User: Which surface of the target, a YopX domain-containing protein from Alphaproteobacteria, does this antibody Fv cover?

Target sequence: MKFNYELYKINWEDICSDSGWATDTEFDRMDVSHCISIGFIYRKTKDYIWIFSSYEIDSMGEITFGDRTVIPANNIKTMEKING

Starting Fv: VH: DVQLQESGPSLVKPSQTLSLTCSVTGDSVTSDSWSWIRKFPGNRLEYMGYVSYSGSTYYNPSLKSRISITRDTSKNQYYLDLNSVTTEDTATYYCANRHAQYWGQGTLVTVSA VL: DIVLTQSPATLSVTPGNSVSLSCRASQSVDFNLHWYQQKSHESPRLLIKYTDILESGIPSRFSGSGSGTDFTLSINSVETEDFGMYFCQQSDDDPFTFGGGTKLEIK

This is the structural model for those sequences.
Amino acid sequence: MKFNYELYKINWEDICSDSGWATDTEFDRMDVSHCISIGFIYRKTKDYIWIFSSYEIDSMGEITFGDRTVIPANNIKTMEKING
Amino acid sequence: DVQLQESGPSLVKPSQTLSLTCSVTGDSVTSDSWSWIRKFPGNRLEYMGYVSYSGSTYYNPSLKSRISITRDTSKNQYYLDLNSVTTEDTATYYCANRHAQYWGQGTLVTVSA
Amino acid sequence: DIVLTQSPATLSVTPGNSVSLSCRASQSVDFNLHWYQQKSHESPRLLIKYTDILESGIPSRFSGSGSGTDFTLSINSVETEDFGMYFCQQSDDDPFTFGGGTKLEIK
């Protein structure tokens, strides 16, 4: 078996932007996007987390990764392993 | 942002139930999972259990028959009940979120006759 | 339960020097290992999460490394405010567990 990736639920924050005009009161209500991603961790460093949520295995056993996301590590709130 | 504050008695007699309250401000008690952690004399920390954002609970097997963690969403509080205490339960009790990113100040509870 | 063994129990250091604190797990915890500081009369403070991610507001002289069962907290150029207790904690499996701590004290 060559699939060596673990499934995680990841709570993280993403940038939020709006190109429209707003009052100070409206701007004060603006917040980051609070994201939940579910995926296998492809790679983790102190700076970044790479995840994928789909994959294909061909007849030669090669894996092609789909639905890929790279998340800045500083934006991670929690990572929770999903067993089974 | 998020602030946690323990409250309850500082002295409990053996065989009684230790009951503590954690007041959560700056976030809803339904937005996270909330835990109790205690520190014994001698600097040993024990993760006691948590109540999830959905209301499900997990208890450390070492305490399973004696521990109950509940919450009240209308008061934005969650609670520890530890039954049948002994002097071995003397510790500083902390409330914290499940992954222990936010901690209360801690409250010393002494179990003594 | 996953047992975390911290060494040394006490570490005496002159301010300005660098130190490394060890945490070893009884089984693999992947990267799910975290470090806390606790000073006298204070609550624990998260320093490093998930092996090597520095918590916001923590000075860059703190860093973490390791994987699996062997983890290290490094403090480059120790300052007087760094003295206190240091605990590792794993979140790989329930119940979450803590190490026994390392006391960092002035030499």
């Amino acid at each position: 078996m060559k699939f060596n990736y673990e499934l995680y639920k990841i709570n993280w924050e993403d940038i939020c932007s709006d190109s429209g005009w707003a009052t100070d009161t409206e701007f004060d209500r603006m917040d980051v996007s609070h994201c939940i991603s579910i995926g296998f961790i492809y790679r983790k460093t102190k700076d970044y987390i790479w995840i994928f949520s789909s994959y294909e295995i061909d007849s030669m056993g090669e894996i092609t990764f789909g639905d890929r996301t790279v998340i800045p590590a500083n934006n991670i709130k929690t990572m929770e392993k999903i067993n089974g | 942002d998020v602030q946690l504050q323990e409250s309850g008695p500082s002295l409990v007699k053996p065989s009684q139930t230790l009951s503590l309250t954690c007041s959560v401000t700056g976030d809803s008690v339904t937005s996270d999972s909330w835990s109790w952690i205690r520190k014994f004399p001698g600097n040993r920390l024990e993760y006691m259990g948590y109540v999830s954002y959905s209301g499900s609970t997990y208890y450390n097997p070492s305490l399973k028959s004696r521990i109950s963690i509940t919450r009240d969403t209308s008061k934005n509080q969650y609670y520890l009940d530890l039954n049948s205490v002994t002097t071995e339960d003397t510790a500083t009790y902390y409330c914290a979120n499940r992954h222990a990113q936010y901690w209360g100040q801690g409250t010393l509870v002494t179990v003594s006759a | 339960d996953i047992v975390l063994t911290q060494s040394p129990a006490t570490l005496s250091v002159t301010p300005g020097n660098s130190v490394s604190l060890s945490c070893r797990a009884s089984q693999s915890v992947d990267f799910n290992l975290h470090w806390y500081q606790q000073k006298s009369h204070e609550s624990p403070r998260l320093l490093i999460k998930y092996t090597d991610i520095l918590e916001s507001g923590i000075p860059s002289r703190f860093s973490g490394s390791g994987s699996g069962t062997d983890f290290t907290l490094s403090i480059n150029s120790v300052e007087t405010e760094d003295f206190g207790m240091y605990f590792c904690q794993q979140s790989d499996d329930d119940p979450f567990t803590f190490g026994g701590g390392t006391k960092l004290e002035i030499k």

Model: It covers a lysine-rich face made mostly of strands, including Tyr8, Ile41, Lys44 and the stretch from Lys77 to Lys81. Unprefixed residues are the target's, while H: and L: mark the binder's heavy and light chains, each numbered sequentially. All structures and outcomes here are computed, and none is confirmed by experiment. Each candidate is compared with the reference, the best design so far.

User: What happens with H:Gln101Leu and L:Phe31Leu together?

Model: Predicted affinity decreases sharply. In the reference, H:Gln101 in CDR-H3 hydrogen-bonds to the Lys77 backbone, and L:Phe31 in CDR-L1 nestles against Tyr8, Ile41, Lys44 and Met79. The candidate has no reliable pose, and either swap could be responsible.

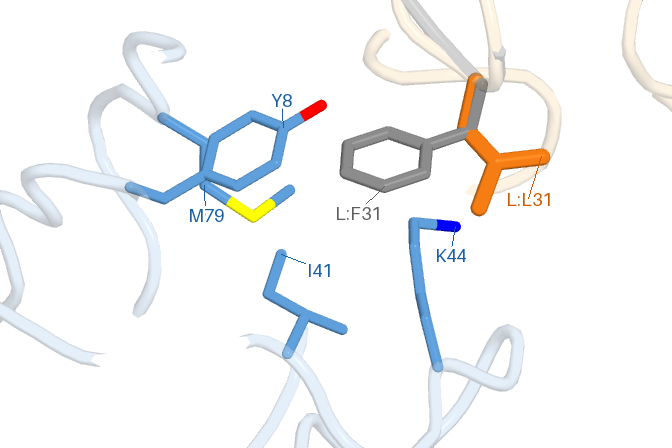
L:Phe31Leu overlaid on the reference pose near Tyr8, Ile41, Lys44 and Met79, with the old side chain gray, the new one orange and target residues blue. Each close-up shows one of several predicted models, with close polar atoms joined by dashes; the text counts only contacts that most of the models share.

User: And L:Phe31Leu alone?

Model: It strongly underperforms in silico, again without a dependable pose, so this swap suffices for a large loss. Leucine is hydrophobic too, but probably cannot span the patch as a flat ring does.

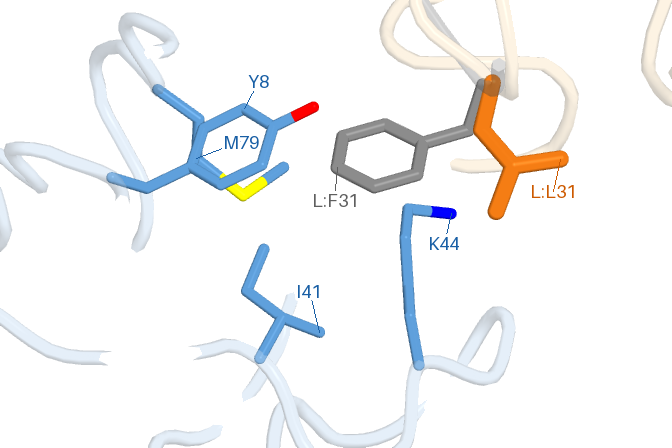
L:Phe31Leu overlaid beside Tyr8, Ile41, Lys44 and Met79.

User: What about H:Asp32Gly in CDR-H1?

Model: It is predicted to destabilize the complex greatly, leaving the placement uncertain. H:Asp32 has no persistent contact with the target, so contacts do not explain this. Glycine might loosen the loop.

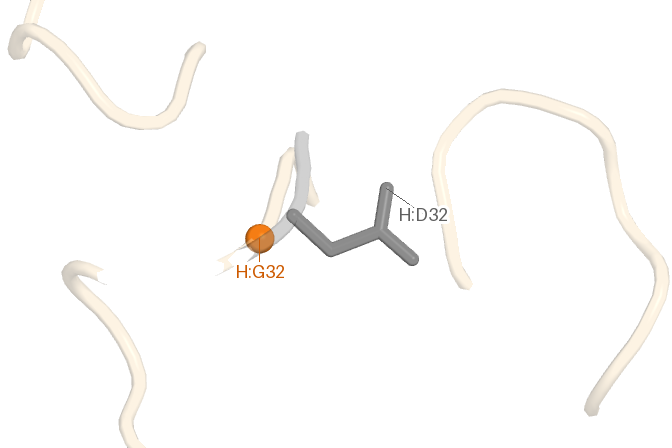
H:Asp32Gly overlaid, with no target residue close enough to draw.

User: How do H:Gln101Tyr and L:Tyr50Asn fare?

Model: The pair underperforms badly in silico, and no clear pose emerges. L:Tyr50 in CDR-L2 normally rests on Thr78 and Met79, hydrogen-bonds to the Met79 backbone, and bonds to Lys44 through its own backbone. Asparagine lacks that reach, though replacing H:Gln101 may also contribute.

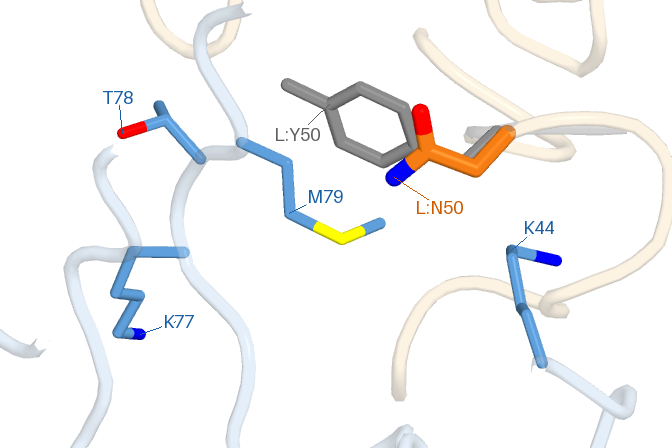
L:Tyr50Asn overlaid near Lys44, Lys77, Thr78 and Met79.

User: What does L:Phe31Tyr with L:Asp92Thr do?

Model: Predicted affinity decreases steeply, and the pose becomes unreliable. Tyrosine brings a hydroxyl to a largely nonpolar patch, while threonine cannot keep the salt bridge from L:Asp92 in CDR-L3 to Lys81. Their effects are not separated here.

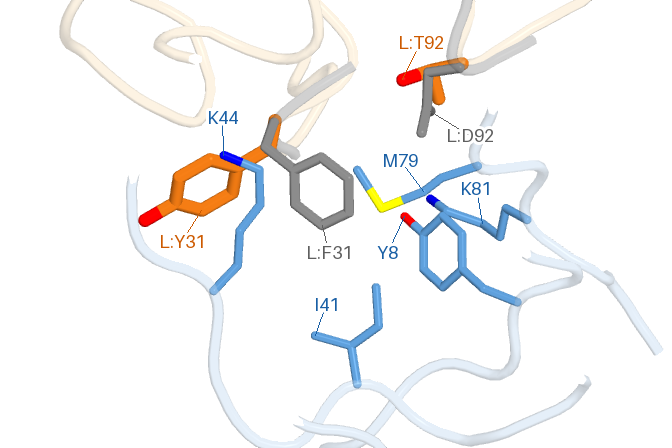
L:Phe31Tyr and L:Asp92Thr overlaid among Tyr8, Ile41, Lys44, Met79 and Lys81.

User: And H:Arg98Phe with L:Asp92His?

Model: These are predicted to destabilize the complex severely, with no trustworthy pose. H:Arg98 in CDR-H3 pairs with Glu80, and L:Asp92 with Lys81. Removing both charged partners plausibly explains the loss.

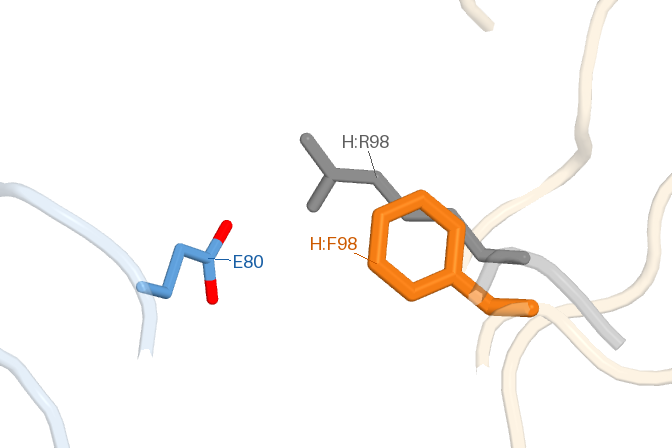
H:Arg98Phe overlaid next to Glu80.

User: What comes of L:Tyr50Asp?

Model: A large decrease in predicted affinity follows, and the binder's position is unresolved. Despite the nearby lysines, a short acid seems a poor substitute for a ring that covers Thr78 and Met79.

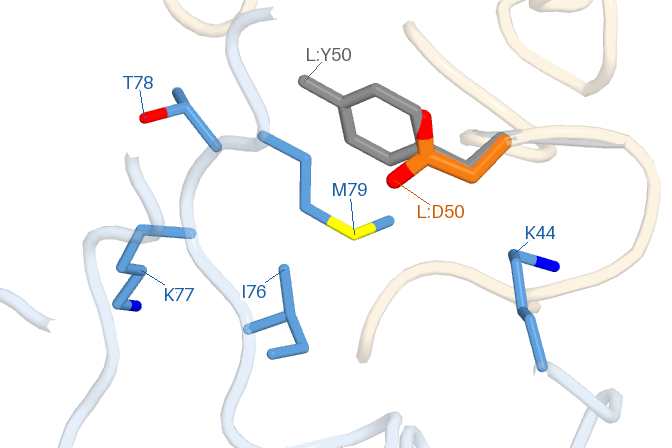
L:Tyr50Asp overlaid near Lys44, Ile76, Lys77, Thr78 and Met79.

User: How about H:Gln101Phe and L:Asp92Glu?

Model: This candidate underperforms heavily in silico and finds no convincing pose. Phenylalanine's side chain cannot hydrogen-bond to the Lys77 backbone, and glutamate keeps the charge facing Lys81 but lengthens its reach. Either could matter.

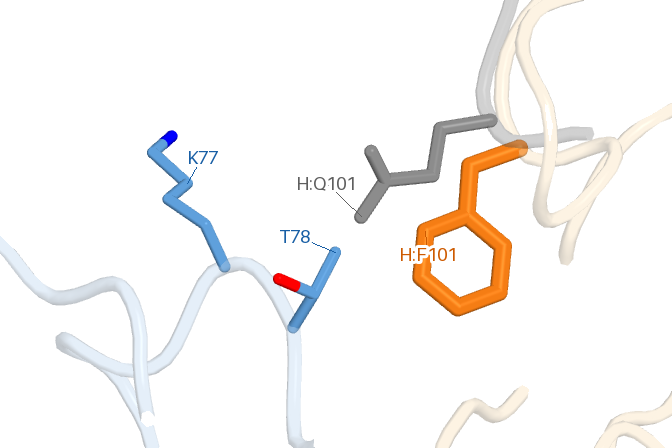
H:Gln101Phe overlaid beside Lys77 and Thr78.

User: What if L:Tyr50Asn is paired with L:Asp52Tyr?

Model: The swaps are predicted to destabilize the complex markedly, leaving the docking in doubt. Besides the ring on Thr78 and Met79, CDR-L2 gives up L:Asp52, which forms a salt bridge with Lys44 and leans on Lys46.

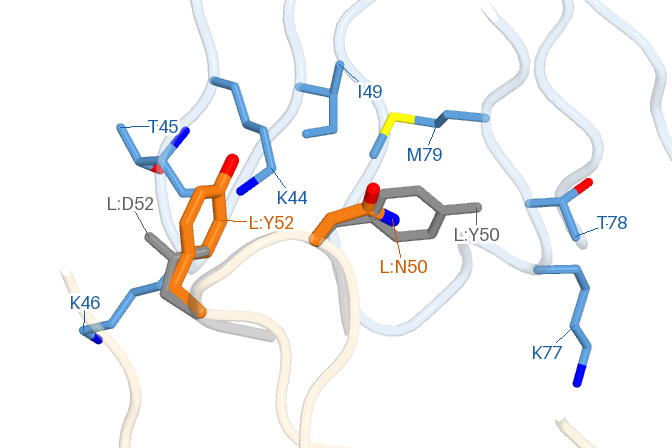
L:Tyr50Asn and L:Asp52Tyr overlaid around Lys44, Lys46, Thr78 and Met79.

User: What does L:Asn32Leu do?

Model: Predicted affinity increases, and this candidate becomes the reference. The CDR-L1 asparagine hydrogen-bonds to Tyr8, whereas leucine packs against it. Nonpolar contact with that ring appears to be worth more than the hydrogen bond.

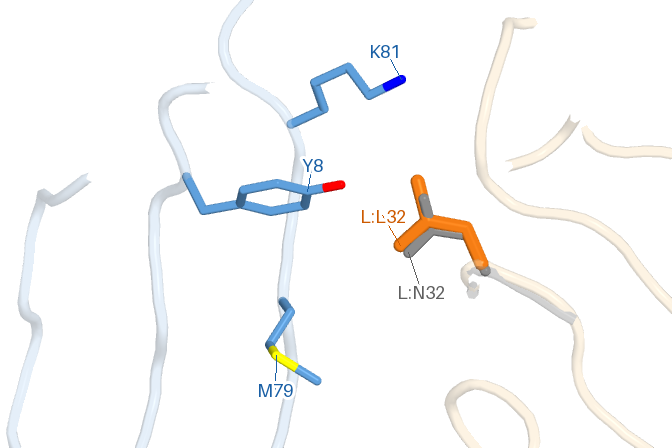
L:Asn32Leu with Tyr8, Met79 and Lys81.

User: And L:Leu32Tyr?

Model: It underperforms by a wide margin in silico, so leucine stays. The fit against Tyr8 gives way to an uncertain pose, perhaps because tyrosine is too bulky here.

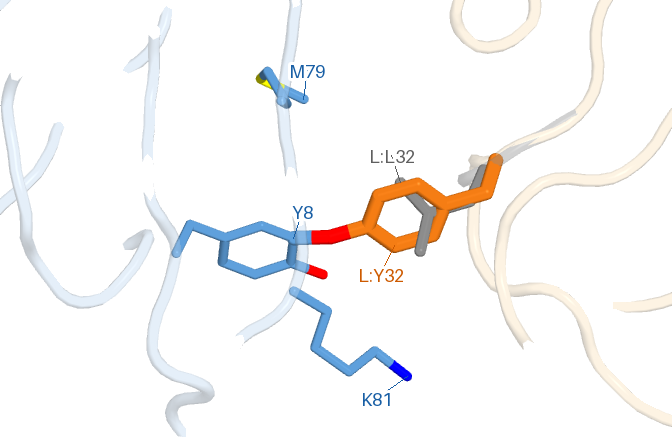
L:Leu32Tyr with Tyr8, Met79 and Lys81.

User: What about H:Ser33Asp with H:His99Phe?

Model: The pair is predicted to stabilize the complex, and both swaps enter the reference. In CDR-H3, histidine touches Thr78, while phenylalanine lies against both Thr78 and Glu80. Position H:33 in CDR-H1 makes no lasting target contact before or after. Broader packing is a plausible cause, but neither swap is isolated.

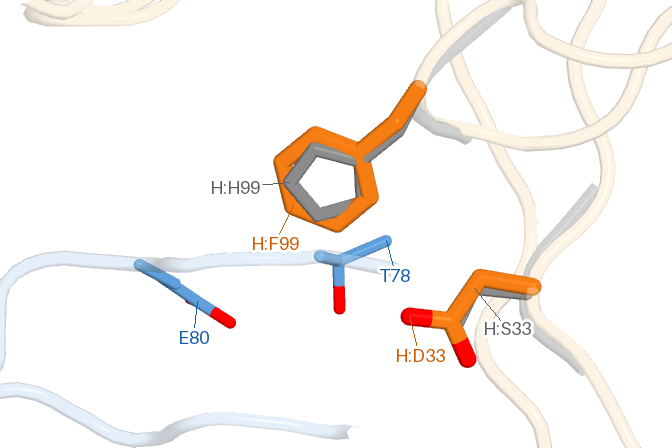
H:His99Phe and H:Ser33Asp with Thr78 and Glu80.

User: How does L:Asp30Tyr fare?

Model: Predicted affinity decreases greatly. This CDR-L1 aspartate sits near the like-charged Glu6 but forms a salt bridge with Lys81. Tyrosine merely rests against Lys81, suggesting that the bridge outweighs any repulsion.

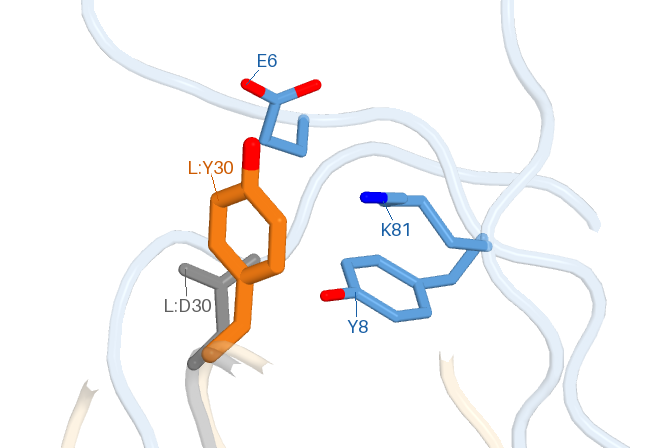
L:Asp30Tyr with Glu6, Tyr8 and Lys81.

User: And L:Asp52Ser with L:Ile53Pro?

Model: Together they are predicted to destabilize the complex substantially, with no credible pose. Serine lacks the charge that pairs with Lys44. Proline replaces an isoleucine lying against Lys44 and Ala73, and may also distort CDR-L2.

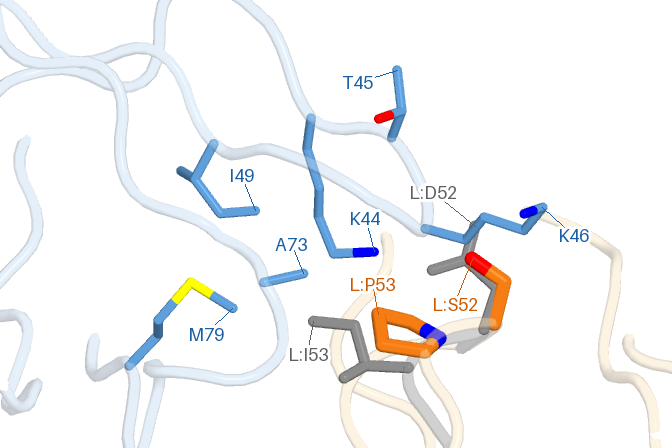
L:Asp52Ser and L:Ile53Pro overlaid near Lys44, Lys46 and Ala73.

User: What happens with L:Phe31Tyr and L:Ile53Leu?

Model: The candidate underperforms in silico. L:Tyr31 keeps only Lys44 among the phenylalanine's partners. L:Leu53 retains Lys44 and Ala73 and adds Lys46, and L:Asp30 gains a hydrogen bond to Tyr8, but these apparently fail to compensate.

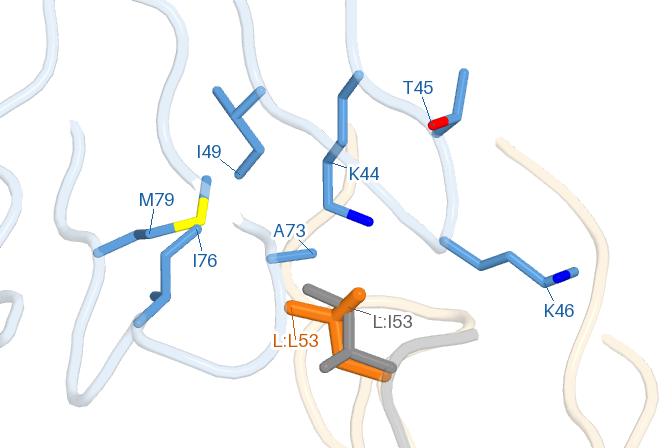
L:Ile53Leu with nearby Lys44, Lys46 and Ala73.

User: What about L:Leu32Glu?

Model: Predicted affinity decreases drastically, and the pose is indeterminate. In the current reference, leucine packs against Tyr8 and Lys81. Glutamate might seem suited to the lysine, but this spot probably favors nonpolar contact.

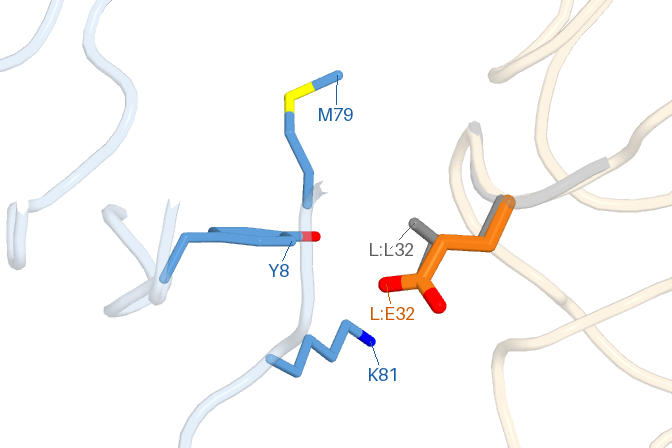
L:Leu32Glu overlaid near Tyr8, Met79 and Lys81.

User: And L:Phe31Tyr by itself?

Model: It is predicted to destabilize the complex. The ring keeps Ile41 and Lys44 but loses Tyr8 and Met79, and L:Ile53 loses Lys44. L:Asp30 again hydrogen-bonds to Tyr8. The added hydroxyl likely shifts the ring out of its seat.

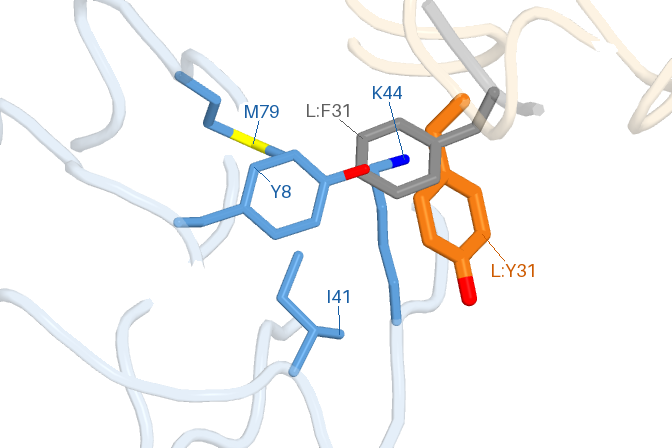
L:Phe31Tyr with Tyr8, Ile41, Lys44 and Met79.

User: What does L:Phe31Asp do?

Model: It underperforms severely in silico, without a well-defined pose. A small charged group presumably cannot replace the ring against Tyr8, Ile41 and Met79, even with Lys44 alongside.

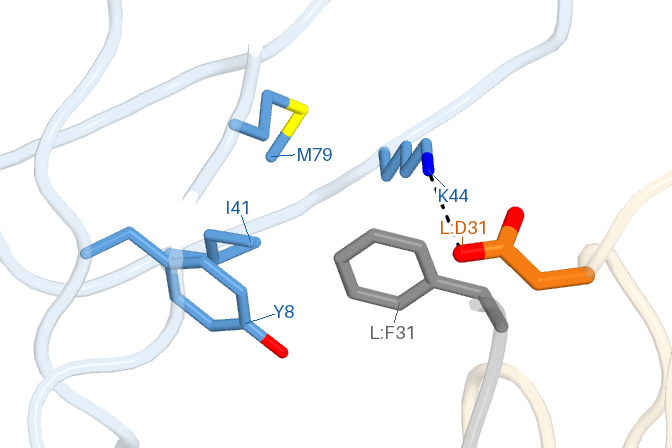
L:Phe31Asp with Tyr8, Ile41, Lys44 and Met79.

User: Which design comes out best?

Model: The one carrying L:Asn32Leu, H:Ser33Asp and H:His99Phe. It far outperforms the start in silico, though its modelled interface is only moderately confident.

Final Fv: VH: DVQLQESGPSLVKPSQTLSLTCSVTGDSVTSDDWSWIRKFPGNRLEYMGYVSYSGSTYYNPSLKSRISITRDTSKNQYYLDLNSVTTEDTATYYCANRFAQYWGQGTLVTVSA VL: DIVLTQSPATLSVTPGNSVSLSCRASQSVDFLLHWYQQKSHESPRLLIKYTDILESGIPSRFSGSGSGTDFTLSINSVETEDFGMYFCQQSDDDPFTFGGGTKLEIK

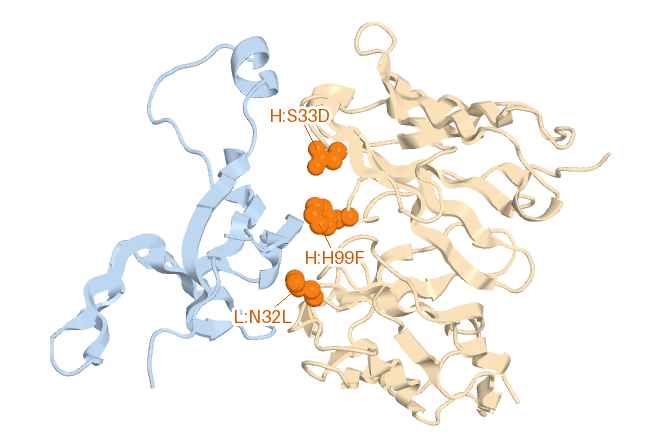
The whole final complex, with the target pale blue, the binder pale orange and side chains that differ from the start as orange spheres.

User: What does this target want from a binder?

Model: The predictions favor closely fitted nonpolar and aromatic side chains, flanked by complementary charges. They prefer phenylalanine at L:31 against Tyr8, Ile41, Lys44 and Met79, leucine at L:32 against Tyr8, and tyrosine at L:50 over Thr78 and Met79. Phenylalanine at H:99 covers Thr78 and Glu80, though its gain comes jointly with H:Asp33.

Among the charges, the clearest support is for L:Asp30 facing Lys81. The predictions also favor keeping L:Asp92 with Lys81, L:Asp52 with Lys44, H:Arg98 with Glu80, H:Gln101 at the Lys77 backbone and L:Ile53 against Ala73, although these are changed only in pairs.

They disfavor acids at L:31, L:32 or L:50, however close a lysine lies, as well as leucine or tyrosine at L:31, tyrosine at L:30 or L:32, and glycine at H:32.